An exposed β-strand beside a partly hydrophobic helix poses a mixed chemical problem: the strand offers backbone hydrogen bonds, the helix offers nonpolar surface, and acidic and amide side chains lie around both. Such was the site on this target, a bacterial protein containing a HicB-like antitoxin domain.

Target sequence: MHYPIIIEWGDERTATGIQIPDIPGAVTAGDTFEEAYDAAIEIAQILLQQMETHGLDIPVPTSVSEHRGNPEFSGKGWGMLTI

The starting minibinder, 94 residues long: SGFKAFSLQKNEDGSINAQLILKAKNEKDLPKVIKKGIKSILKFLKRRYGLSDEDVEKLKKDIEKEVKKAELVYNEEIGAYIISFKIKEKDLKR

Nothing was measured at the bench; every structure and outcome here was a computed prediction.

At the start, the binder's first strand paired with target Gly25, Val27 and Thr28. Its first helix reached target Glu8, Val27, Ala29 and Asp31, while its second strand and a loop faced the target helix from Glu42 to Gln50. Each mutant was compared with the working design, the best so far, and its swaps were kept only if it ranked better.

The first mutant, p.Lys4Arg with p.Leu8Met, ranked level with the start. On the binder's first strand, Arg4 formed a salt bridge with target Glu42, which Lys4 had only grazed, but binder Lys23 lost its own bridge to that glutamate. One ion pair may simply have replaced another. Met8 kept the leucine's contacts.

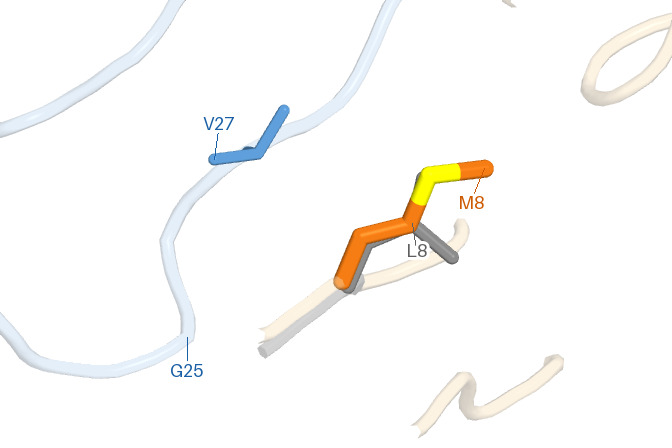
The p.Leu8Met swap beside target Gly25 and Val27, with the old side chain gray, the new one orange and target residues blue. These views use one predicted model apiece and draw its polar contacts as dashes; the text counts only contacts that most of the models share.

With p.Ala80Val, the binder came out ahead in the prediction and became the working design. Ala80, on the fourth strand, had made no lasting target contact, whereas valine brushed target Glu42 and Ile46. Its extra methyl groups may have filled space beside the helix, outweighing the loss of binder Lys23's salt bridge to Glu42.

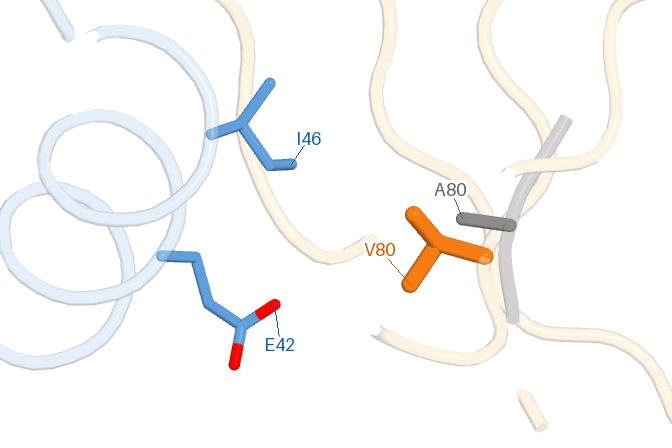
The p.Ala80Val swap near target Glu42 and Ile46.

Adding p.Gln9Leu and p.Asn26Ser gave a mutant that ranked better, and both swaps were kept. Leu9 lay against target Pro24 and Gly25 as glutamine had, and binder Ser7 gained a hydrogen bond to the Gly25 backbone. Binder loop position 26 had no steady contact either way. Leucine plausibly suited the nonpolar proline ring, but neither swap was tested alone.

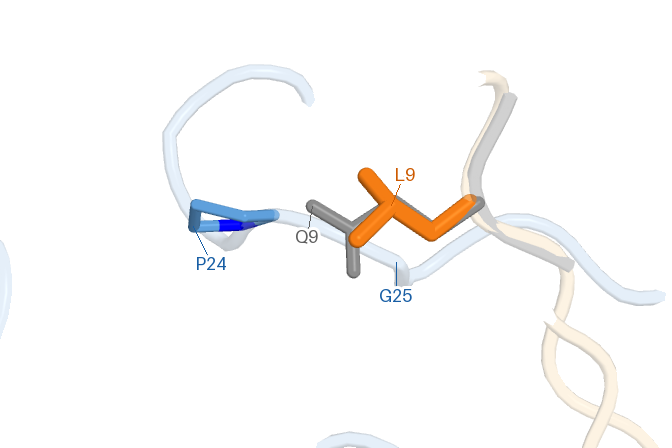
The p.Gln9Leu swap beside target Pro24 and Gly25.

The p.Leu9Thr mutant ranked far worse. Threonine gave up target Pro24 and only skimmed Gly25, while binder Leu8 lost its backbone hydrogen bond with target Val27. A short, β-branched side chain apparently could not reach the proline, which may have loosened the neighboring strand pairing.

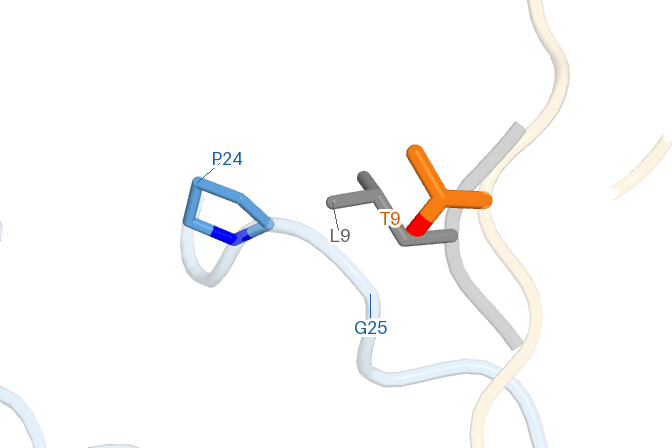
The p.Leu9Thr swap with target Pro24 and Gly25.

Next, p.Phe6Tyr came out far behind. Tyrosine kept this first-strand position's contacts with target Thr28 and Ala29 and added Val27. However, binder Leu8 lost its backbone bond to Val27, and binder Lys43 and Arg47 came away from target Thr14. Making room for one hydroxyl may have shifted both strand and helix.

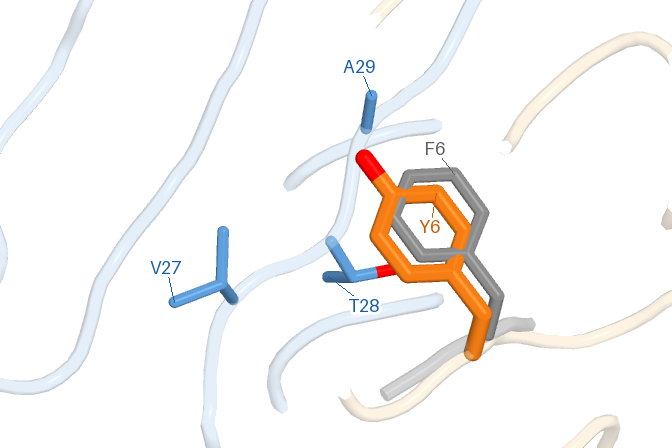
The p.Phe6Tyr swap against target Val27, Thr28 and Ala29.

Together, p.Gln19Asp and p.Phe44Tyr ranked far worse. On the binder's second strand, the shorter aspartate lost glutamine's hydrogen bond to target Gln50. On its helix, Tyr44 still covered target Val27 and Ala29, added Gly17 and hydrogen-bonded to Glu8, but binder Arg48 lost its salt bridge to that glutamate. Either swap, or both, could have been responsible.

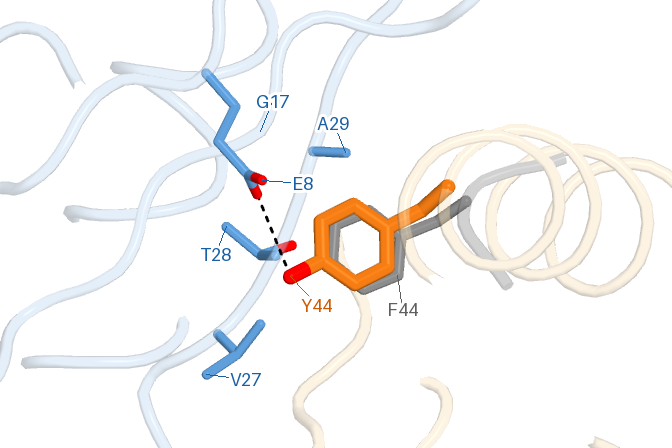
The p.Phe44Tyr swap among target Glu8, Gly17, Val27 and Ala29.

The p.Glu77Asn swap left the ranking essentially unchanged. This binder loop residue went from hydrogen-bonding with target Gln49 to scarcely meeting it, while binder Phe44 gained contact with target Gly17. The loop's hydrogen bond seemed dispensable.

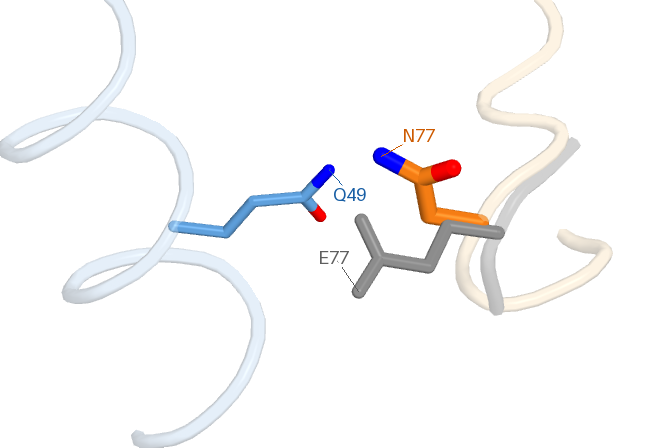
The p.Glu77Asn swap near target Gln49.

A mutant carrying p.Lys43Val and p.Phe44Val fell far behind in the prediction. Val43 retained target Ala15 but lost Thr14 and the salt bridge to Asp31; Val44 retained target Val27 but lost Ala29. Although binder Ser7 picked up target Leu47, binder residues 6, 7 and 8 each lost a hydrogen bond to the target. The two larger helix residues may have braced the strand pairing, and valine also favors helices poorly, but the swaps' effects could not be separated.

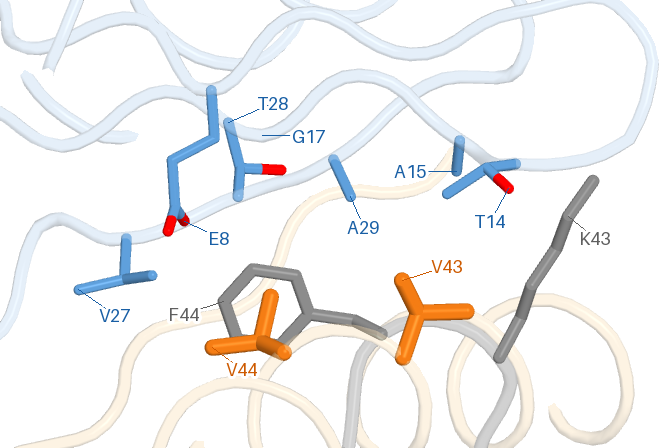
The p.Lys43Val and p.Phe44Val swaps with target Thr14, Ala15, Val27 and Ala29.

The p.Arg47Lys mutant ranked better and took over as the working design. Both side chains reached from the binder helix to touch target Thr14 and hydrogen-bond to the Ala15 backbone. Lysine gave up the salt bridge with target Glu8 but added a bond to the backbone of target Trp9. Its compact ammonium group may have fitted among this loop's carbonyls better than arginine's broad guanidinium.

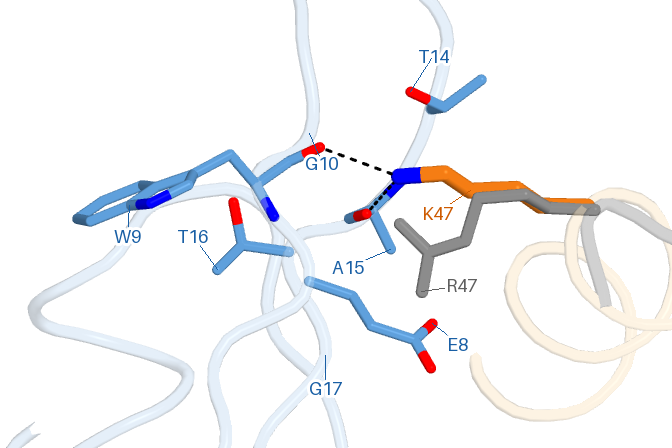
The p.Arg47Lys swap beside target Glu8, Trp9, Thr14 and Ala15.

With p.Leu8Phe, the design came out behind. Phenylalanine kept leucine's backbone bonds to target Gly25 and Val27 and still rested on Val27, so the contacts did not explain the drop.

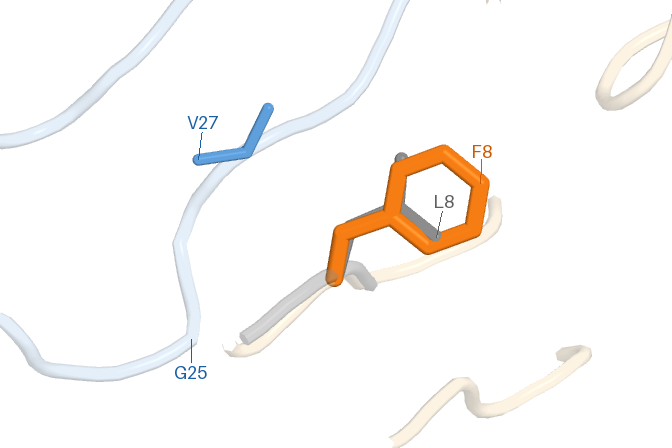
The p.Leu8Phe swap beside target Gly25 and Val27.

The ranking held steady after p.Gly50Asn. Neither residue in this binder loop made a persistent target contact, which probably accounted for the indifference.

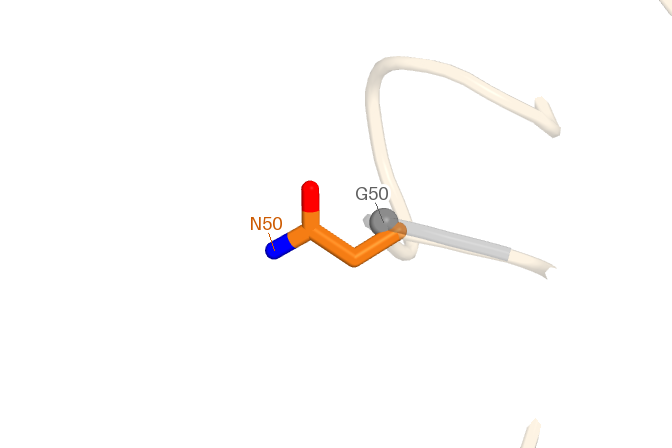
The p.Gly50Asn swap, with no target residue near enough to draw.

Tried alone, p.Leu8Met ranked about even with the working design. Methionine preserved both backbone bonds but here lost leucine's packing against target Val27, suggesting that this side-chain contact contributed little.

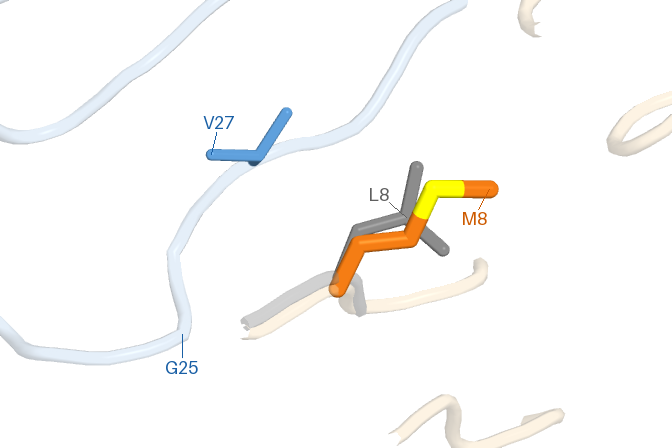
The p.Leu8Met swap with target Gly25 and Val27.

The p.Gln19Val mutant ranked far worse. Valine has no polar side-chain group, and the hydrogen bond to target Gln50 vanished. Binder Lys4 also left target Glu42, and binder Lys47 lost its bond to target Ala15, although binder Ile78 gained contact with target Gln49. This single swap pointed to glutamine's long, neutral amide as an anchor, consistent with the earlier aspartate mutant.

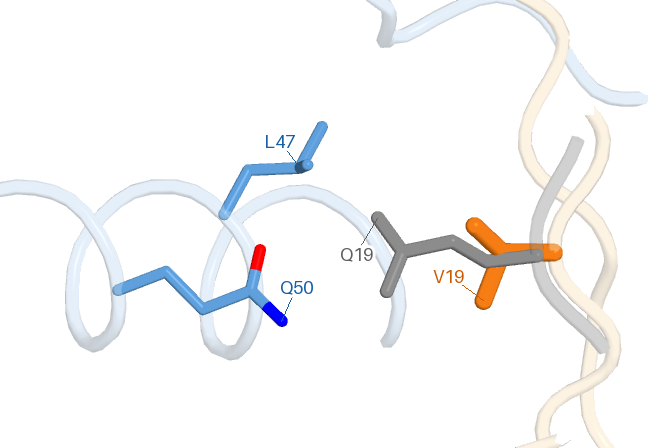
The p.Gln19Val swap near target Leu47 and Gln50.

Reversing a charge with p.Glu77Arg made no real difference to the ranking. Arginine replaced the hydrogen bond to target Gln49 with packing and formed a salt bridge with target Glu52. Ion pairs at an interface's rim compete with water, which may be why this one added so little.

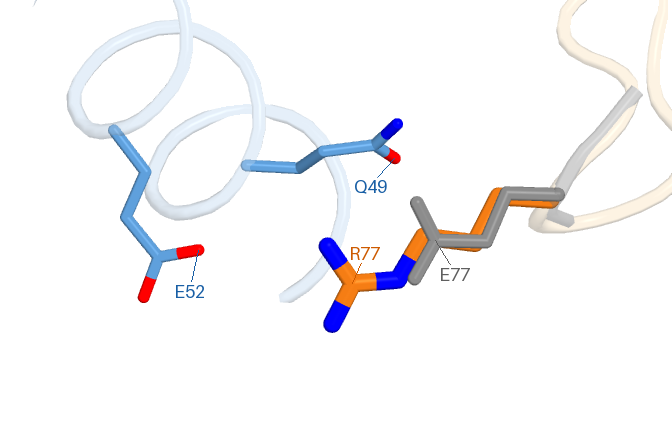
The p.Glu77Arg swap with target Gln49 and Glu52.

The pair p.Leu9Glu and p.Ile78Met came out roughly level. Glu9 stayed against target Pro24 and Gly25, as glutamine and leucine had, so reach may have mattered more there than polarity. In the binder loop, Met78 extended isoleucine's contact with target Ile46 to Gln45 and Gln49. A gain from one swap could have hidden a loss from the other.

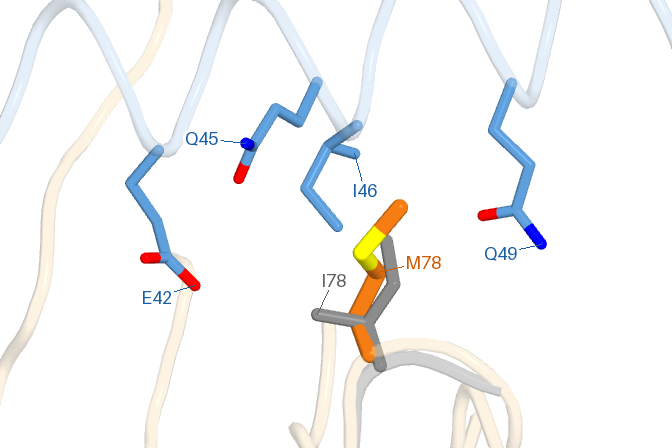
The p.Ile78Met swap along target Glu42, Gln45, Ile46 and Gln49.

The p.Leu8Thr mutant ranked about the same. Threonine kept both backbone bonds and exchanged packing on target Val27 for another hydrogen bond to its backbone. Binder position 8 thus seemed to work mainly through its main chain, with phenylalanine perhaps too bulky.

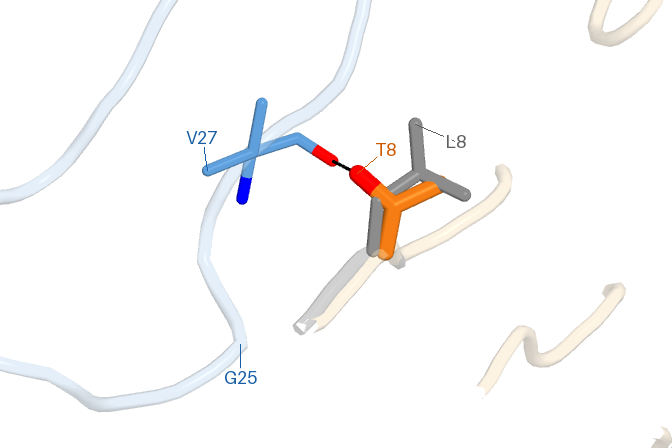
The p.Leu8Thr swap beside target Gly25 and Val27.

After p.Ile21Leu, the design was neither ahead nor behind. On the second strand, leucine added target Glu42 and Ile43 to isoleucine's contact with Ile46. Binder Asn75 also met Ile46, while binder Lys4 lost Glu42. Either isomer apparently covered this helix face adequately.

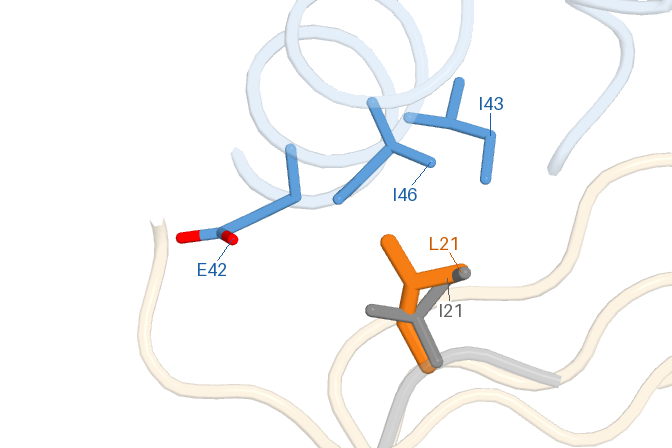
The p.Ile21Leu swap against target Glu42, Ile43 and Ile46.

Combining p.Ala5Gln with p.Lys43Met put the mutant far behind. Binder Ala5 had nestled against target Ala39 and Glu42, and binder Lys43 had touched target Thr14 and Ala15 and paired with Asp31. The mutant could not be placed reliably on the target, so its contacts were unknown. Crowding by glutamine and loss of the lysine's charge were both possible causes.

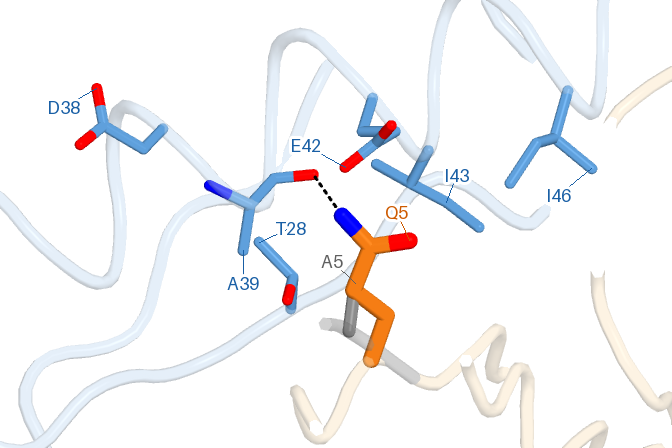
The p.Ala5Gln swap near target Thr28, Ala39, Glu42 and Ile43.

The best design overall carried p.Gln9Leu, p.Asn26Ser, p.Arg47Lys and p.Ala80Val. It ranked far better than the start, and its interface was predicted with confidence.

Final sequence: SGFKAFSLLKNEDGSINAQLILKAKSEKDLPKVIKKGIKSILKFLKKRYGLSDEDVEKLKKDIEKEVKKAELVYNEEIGVYIISFKIKEKDLKR

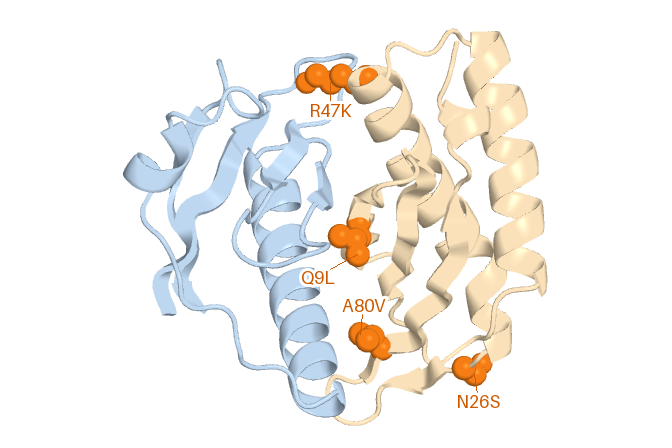
The whole final complex, with the target pale blue, the binder pale orange and side chains that differ from the start as orange spheres.

Against this target, the predictions favored a binder whose first strand stayed hydrogen-bonded to target Gly25, Val27 and Thr28. Along that strand they preferred phenylalanine to tyrosine at 6, accepted leucine, methionine or threonine at 8, and favored a residue at 9, such as leucine, long enough to reach target Pro24. Facing the target helix, they favored binder Gln19 for its bond to Gln50, and nonpolar side chains at binder positions 21, 78 and 80 around target Ile46. On the binder helix, Lys47 was preferred for the backbone of the target loop, while the best design retained Phe44 over target Val27 and Ala29, and Lys43 and Arg48 opposite target Asp31 and Glu8.

The binder residues to avoid were Tyr6, Phe8, Thr9 and Val19. Changes at binder positions 5, 43 and 44 also fared badly, though only ever in double mutants. Binder positions 50 and 77 tolerated the swaps tried, and extra contacts alone were no guarantee of a better prediction.